# A minibinder against the ribonuclease P protein component

The binder covers a broad surface of the bacterial ribonuclease P protein component, taking in an N-terminal helix, a second helix, neighbouring strands and a lysine-bearing stretch. Positively charged side chains are common here, interspersed with aromatic rings.

Target sequence: MAARYWRRAARRDAIGSPPNNSGSPLPTGSSTHGNLFPREARLVRRGEFDAVYRAGKRRSSSHYTVFLRANELPQSRFGFSIKKALGGAVARNRIRRRLREVVRCHRLEIPAGWDIVIHPKSTVARAPFAALTTDLLRLLKDM

The binder has 68 residues arranged in three helices.

Starting sequence: DSRAELERRVRAFLDEAEREVRRLARRDLEAAYELWERAEDYFYENFPGASEEARLRLMEIYRKFFDD

Backbone model:
Amino acid sequence: MAARYWRRAARRDAIGSPPNNSGSPLPTGSSTHGNLFPREARLVRRGEFDAVYRAGKRRSSSHYTVFLRANELPQSRFGFSIKKALGGAVARNRIRRRLREVVRCHRLEIPAGWDIVIHPKSTVARAPFAALTTDLLRLLKDM
Amino acid sequence: DSRAELERRVRAFLDEAEREVRRLARRDLEAAYELWERAEDYFYENFPGASEEARLRLMEIYRKFFDD
């Protein structure tokens, strides 16, 4: 009986989203970064993703939904779920590369001790890199 | 009781969400994902007491149709 209203009532427009059509180039890597996104900072196994989803801690923005689970490690770990609806393999690999670069460049600004699964929304494909960065850091503040 | 009622409501919601996403995904995957995003928002807004199993099932539906 109640299922129809979520198709209407849950519809949301982006409010106050920054302009995304003037796309900034991706920041070129600085040699001072080193390996700021090592293998130990990655979530890869389905069971690791499932543990995060089961924890039920979720935040959302115009560019992302993120799922969070506190871990017992000295660092945070990141996993990405890039849905097929965002495009073909080339488009999705570009999105993955851009998001990995956000994490790589700003990992030390993100609190340690969390497993973080990032679901980009359709808006990320055209968003400037600075907007992707600001939005992600805001979502991961005060975990 | 109220726990069993919540579980029935959550199950019914997830069954309907999966059914509607499956139907739409056959025709328009992007539209199906937009429908899924609304279902996910609704789930977290309206079922904060949902079990870990229900939260995982929500993501299993997502994986079935959208995950790479």

All structures and effects on binding described here are computed, not measured. Each mutant is made from the incumbent, the best design so far, and compared with it.

## Helix 3 and the target's central helix and strands

Could Glu52→Tyr cost the binder some of its grip on the target?

Result: Yes, the predicted grip loosens sharply. Binder Glu52, at the start of helix 3, rests against target Arg54. With tyrosine, the binder cannot be placed reliably on the target. A bulky ring may fit poorly here, but there are no trustworthy new contacts to confirm it.

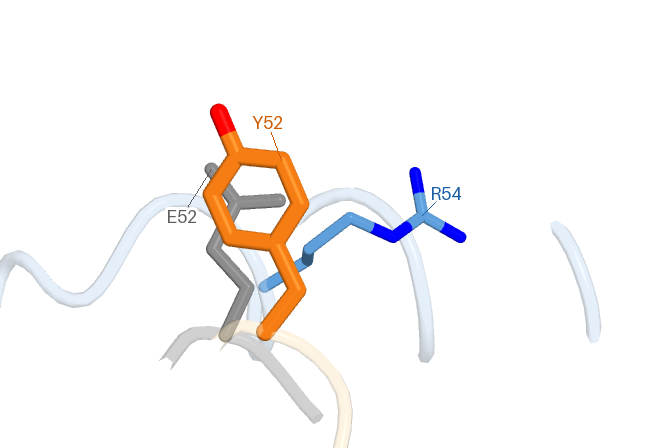
Glu52→Tyr beside target Arg54, with the old side chain in gray, the new one in orange and the target in blue. These views use one predicted model apiece and draw its polar contacts as dashes; the description keeps to bonds found in a majority of the models.

Does Met59→Ile make the binder stick better to the target?

Result: No, predicted binding stays roughly where it was, and the incumbent remains. Both side chains lie against target Tyr53 and Phe67, so isoleucine appears to be an adequate nonpolar partner for these rings. New contacts elsewhere, from binder Arg38 to target Ala9 and binder Tyr42 to target Ala2, bring no clear advantage.

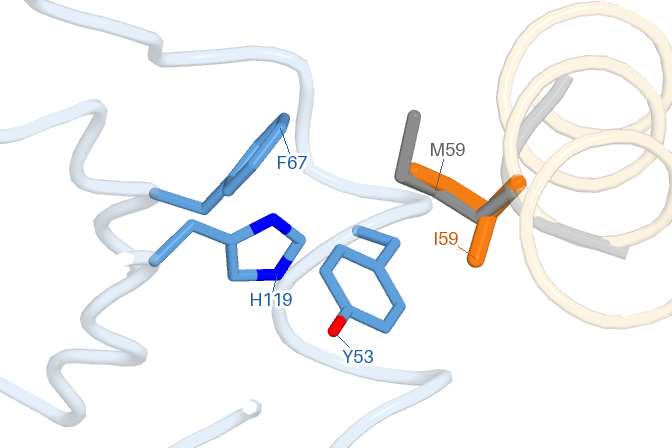
Met59→Ile with target Tyr53, Phe67 and His119.

Does Arg55→Ala damage the interface?

Result: Yes, binding is predicted to suffer badly. Binder Arg55 hydrogen-bonds to the backbone of target Arg54 and lies over target Gly56. Alanine's methyl group has neither the reach nor the hydrogen-bond donors for this, which may explain why the mutant has no dependable docked position.

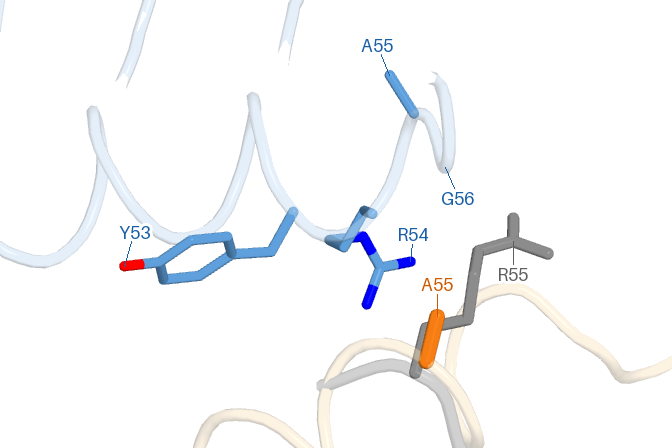
Arg55→Ala with target Tyr53, Arg54, Ala55 and Gly56.

Could Met59→Val weaken the interaction with the target?

Result: Yes, it is expected to weaken it. Valine still touches target Tyr53 but loses target Phe67. Isoleucine, similarly branched but one carbon longer, keeps both, so the likely problem is insufficient reach.

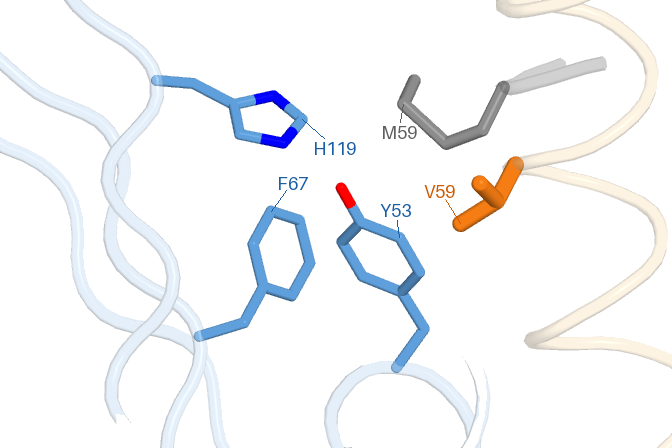
Met59→Val with target Tyr53, Phe67 and His119.

## The face formed by helices 1 and 2

Does Arg38→Ser weaken or strengthen the binder's grip?

Result: It weakens the modelled grip. Binder Arg38, in helix 2, hydrogen-bonds to the backbone of target Arg7 and touches target Ala10. Serine keeps only the latter contact, and binder Leu29 also parts from target Lys84. Removing a positive charge near target Arg11 apparently does not make up for these losses.

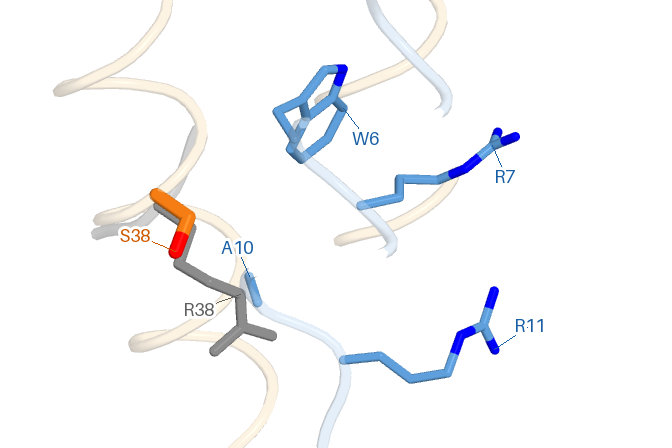
Arg38→Ser with target Trp6, Arg7, Ala10 and Arg11.

Does Leu29→Gln raise, lower or preserve binding?

Result: It preserves predicted binding, and the incumbent stays. Binder Leu29, at the start of helix 2, leans on target Lys84 and Ala85, whereas the more polar glutamine finds no lasting partner. The salt bridge from binder Glu60 to target Arg46 also disappears. None of these contacts seems essential.

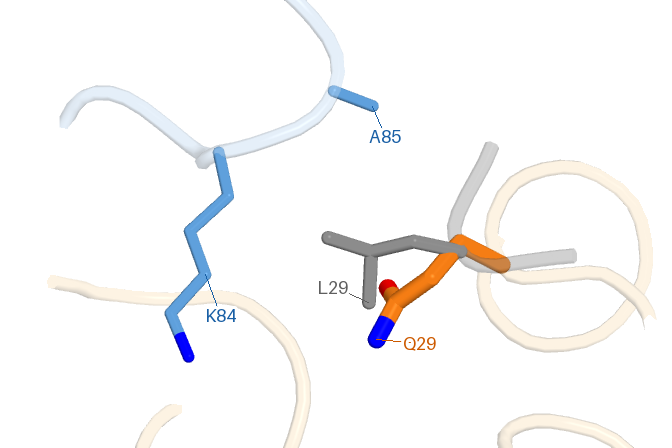
Leu29→Gln with target Lys84 and Ala85.

Could Leu35→Ile cost the binder some of its hold?

Result: Yes, the computed hold loosens. Binder Leu35, in helix 2, sits against target Trp6 and Arg7. Isoleucine keeps both and adds target Ala10, while binder Arg38 gains target Ala9. Binder Leu29 and Glu60 lose target Lys84 and Arg46 respectively, but Leu29→Gln tolerates those same losses, so the contacts do not explain the decline. Branching close to the backbone may suit the helix less well.

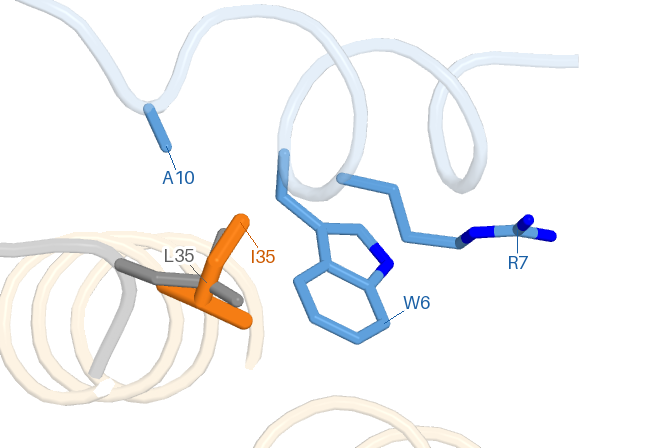
Leu35→Ile with target Trp6, Arg7 and Ala10.

Does Glu40→Asp help the binder stick to the target?

Result: No, it makes predicted binding far worse. Binder Glu40, in helix 2, lies along target Arg58 and forms a salt bridge with it. With aspartate, no reliable complex emerges. The charge is unchanged but the side chain is one methylene shorter, suggesting that reach matters, perhaps along with glutamate's greater preference for helices.

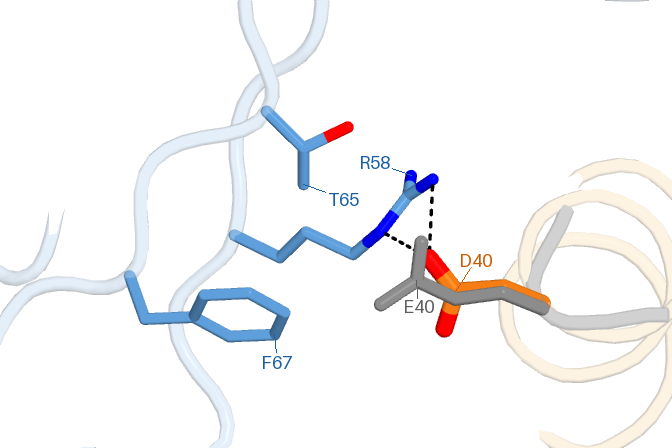
Glu40→Asp with target Arg58, Thr65 and Phe67.

Would Ala17→Leu damage the interface?

Result: Yes, binding is expected to suffer. Both side chains touch target Trp6 from helix 1, so leucine's extra bulk brings no new partner, and binder Leu29 loses target Lys84. Crowding around the tryptophan is plausible, although the contacts alone do not establish it.

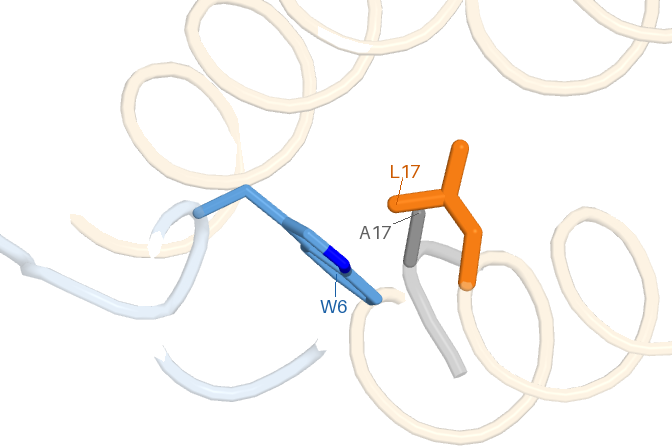
Ala17→Leu beside target Trp6.

## Contacts along the target's helices

Could Glu52→Pro weaken the interaction with the target?

Result: Unlikely; it is predicted to strengthen it, and this mutant becomes the incumbent. Proline keeps the contact with target Arg54. Binder Arg55 now also touches target Ala55 and hydrogen-bonds to its backbone, and binder Tyr42 reaches target Ala2, while binder Leu29 and Asp68 let go of target Lys84. Proline often suits the first turn of a helix, and its compact, rigid ring may steady this one in a way tyrosine cannot.

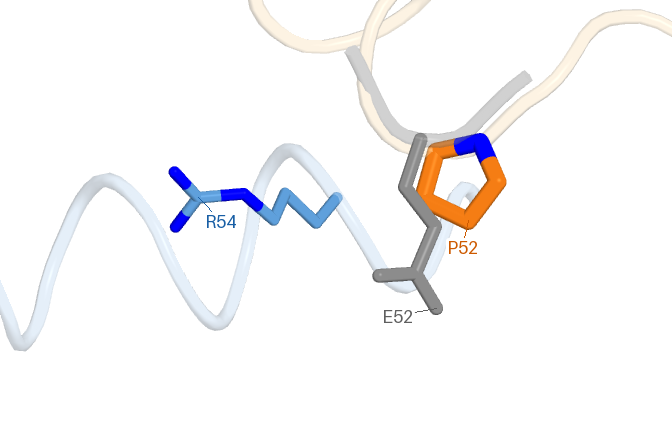
Glu52→Pro beside target Arg54.

Does Arg38→Met weaken or strengthen the grip on the target?

Result: It weakens the predicted grip. In the incumbent, binder Arg38 touches target Ala9 and Ala10 and hydrogen-bonds to the former's backbone. Methionine rests on target Arg7 and Ala10 without such a bond. Binder Glu16 also loses its salt bridge to target Arg7, and binder Tyr42 trades target Ala2 for Tyr5. Together with the serine mutant, this suggests that the position needs both length and a hydrogen-bond donor.

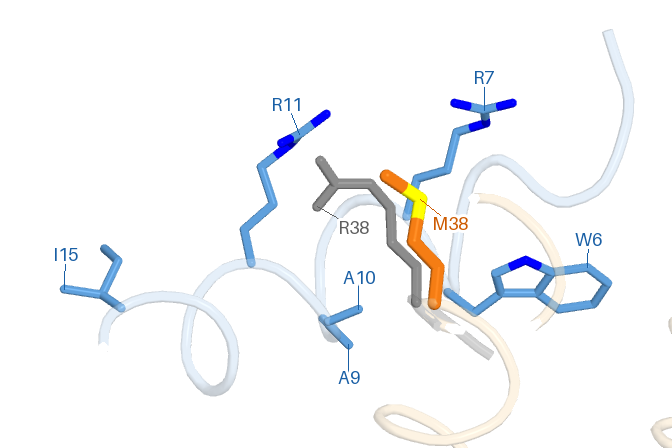
Arg38→Met with target Trp6, Arg7, Ala9, Ala10, Arg11 and Ile15.

Will Leu56→His raise, lower or preserve binding?

Result: It lowers computed binding greatly. Binder Leu56, in helix 3, nestles among target Asp50, Tyr53 and Arg54, whereas the histidine mutant has no convincing bound arrangement. A flat, polar ring is probably a poor substitute for leucine against the tyrosine and the carbon stems of its charged neighbours.

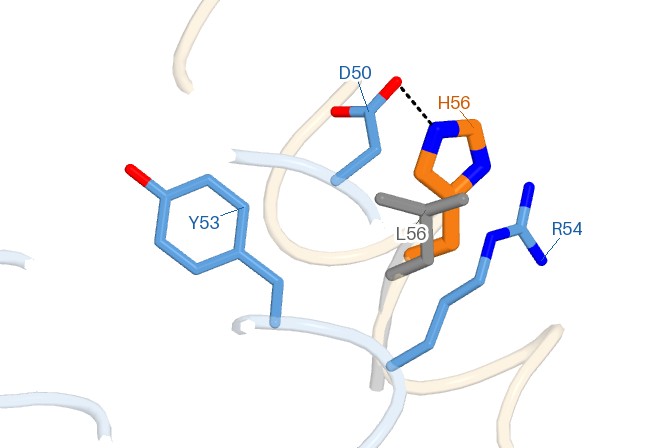
Leu56→His with target Asp50, Tyr53 and Arg54.

Could Glu60→Lys cost the binder some of its grip?

Result: No, the predicted grip tightens, and the mutation joins Glu52→Pro in the incumbent. Before the change, binder Glu60 in helix 3 only grazes target Arg46; lysine instead brushes target Asp50. Binder Tyr42 and Arg55 give up their contacts with target Ala2 and Ala55 respectively. A better charge match near the aspartate may help, but such faint contact does not fully explain the gain.

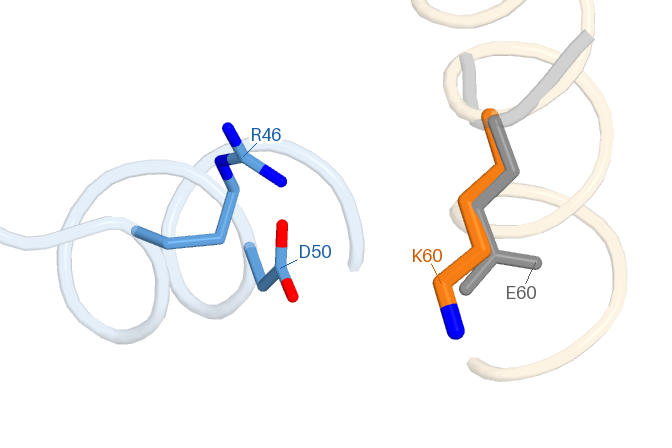
Glu60→Lys with target Arg46 and Asp50.

## Around the target's N-terminal segment and lysine pair

Does Leu24→Gln make the binder stick better?

Result: No, it makes modelled binding much worse. In the incumbent, binder Leu24 in helix 1 rests against target Arg11, while glutamine makes no persistent target contact. Losing nonpolar packing along the arginine may contribute, although so large an effect could also reflect a disturbance within the binder's own fold.

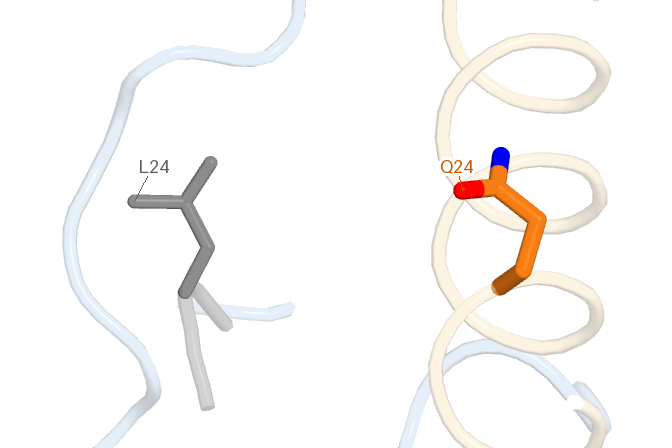
Leu24→Gln, with the old binder overlaid on the new pose and no target residue near enough to draw.

Does Tyr62→Pro damage the interface?

Result: No, binding is predicted to benefit, and the mutation is carried forward. Binder Tyr62, in helix 3, hydrogen-bonds to target Ser81 and lies against target Lys83 and His119; proline merely skims that lysine. Binder Phe65 also loses a backbone hydrogen bond to target Lys84. In exchange, binder Tyr33 meets target Ala85, binder Tyr44 meets target Phe67, and binder Arg38 bonds to the backbone of target Ala9. Proline tends to bend a helix, and here that may let helix 2 seat better.

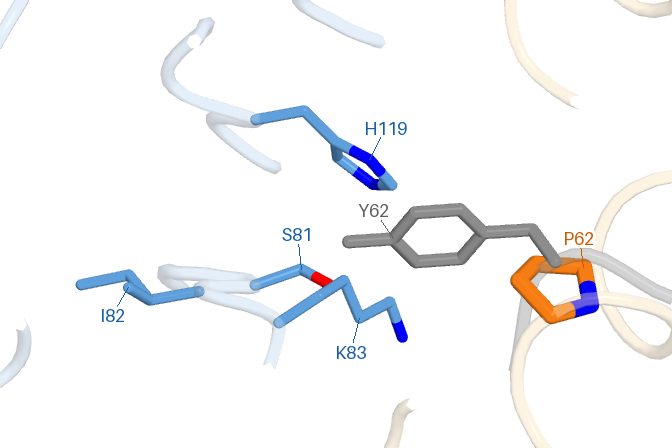
Tyr62→Pro with target Ser81, Ile82, Lys83 and His119.

Could Asp28→Gly weaken the interaction?

Result: Unlikely; it is expected to strengthen it, and this mutant takes over as incumbent. Neither residue holds a steady contact with the target from this loop between binder helices 1 and 2. Next door, binder Leu29 regains target Lys84, while binder Arg38 loses its hydrogen bond to target Ala9. The benefit is probably indirect, since glycine allows backbone angles that could ease the turn.

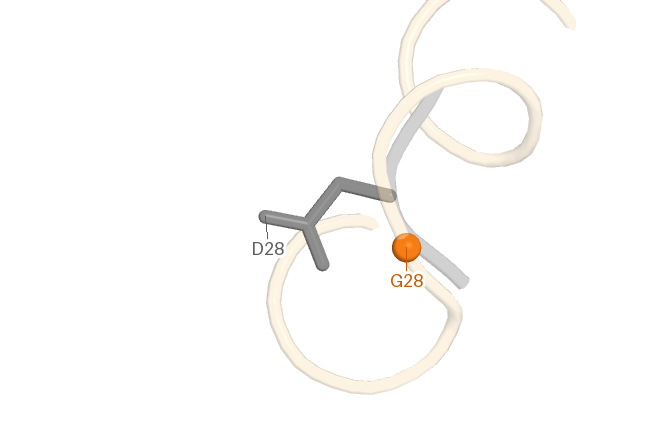
Asp28→Gly, with no target residue near enough to draw.

Does Ala39→Gly weaken or strengthen the binder's grip?

Result: Neither; the predicted grip is essentially unchanged, and the incumbent stands. Binder Ala39, in helix 2, touches target Trp6, whereas glycine makes a backbone hydrogen bond to target Tyr5. Binder Phe13 gains contacts with target Ala2 and Tyr5 and a backbone hydrogen bond to target Trp6, but binder Tyr42 loses that tryptophan. The gains and losses appear to cancel.

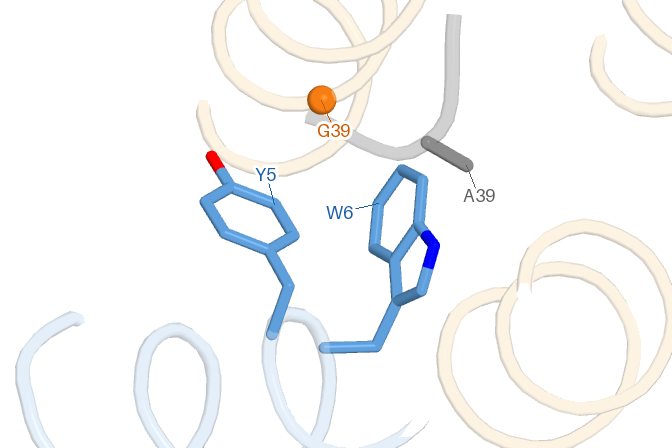
Ala39→Gly with target Tyr5 and Trp6.

Does Tyr33→Met raise, lower or preserve binding?

Result: It preserves computed binding and is not adopted. Either side chain reaches from helix 2 to target Lys83 and Ala85, suggesting that nonpolar surface matters more here than an aromatic ring. Elsewhere, binder Arg38 picks up target Ala9, binder Tyr42 bonds to the backbone of target Ala2, and binder Asp67 stops pressing against target Lys83.

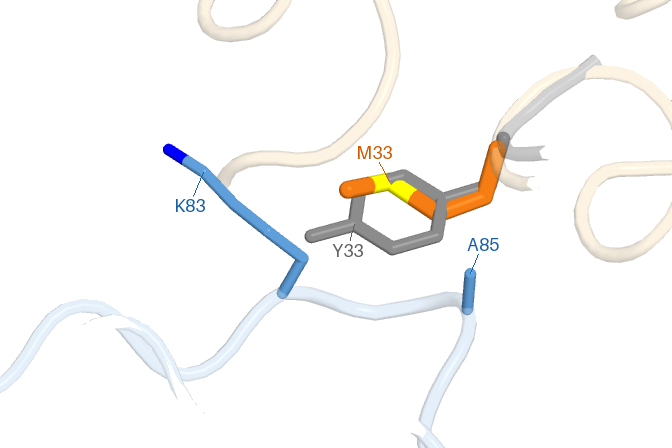
Tyr33→Met with target Lys83 and Ala85.

## The whole interface

The best design overall carries Asp28→Gly/Glu52→Pro/Glu60→Lys/Tyr62→Pro and is predicted to bind far better than the start, with a confidently modelled interface.

Final sequence: DSRAELERRVRAFLDEAEREVRRLARRGLEAAYELWERAEDYFYENFPGASPEARLRLMKIPRKFFDD

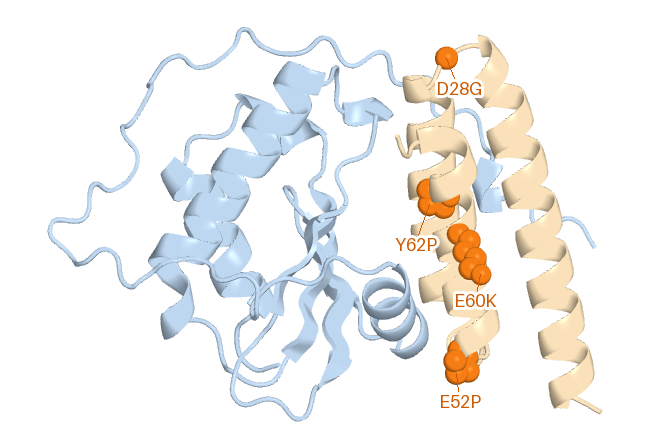
The final complex, with the target in pale blue, the binder in pale orange and the side chains that differ from the start as orange spheres.

At the target's N-terminal helix, the predictions favor enclosing target Trp6 with binder Phe13, Ala17, Leu35, Ala39 and Tyr42. On the binder, position 17 does better small, position 35 prefers leucine to isoleucine, and position 39 accepts alanine or glycine. Nearby, they favor keeping binder Leu24, along with binder Arg38, whose long side chain can hydrogen-bond to the target backbone.

Across the central helix and strands, they favor binder Glu40 reaching target Arg58, binder Arg55 bonding to the backbone of target Arg54, and binder Leu56 against target Tyr53. Binder position 59 calls for a nonpolar side chain long enough to span target Tyr53 and Phe67, such as methionine or isoleucine. Binder positions 29 and 33, facing target Lys83 to Ala85, are more forgiving.

The predicted gains come from binder positions left with little or no direct contact: glycine at 28 and proline at 52 and 62, which probably adjust the backbone, and lysine at 60 near target Asp50. The changes to avoid in the binder are shortening the side chains at 38, 40, 55 or 59 until they no longer reach, removing the hydrogen-bond donor at 38, adding bulk at 17 or 52, and replacing the leucines at 24 or 56 with polar residues.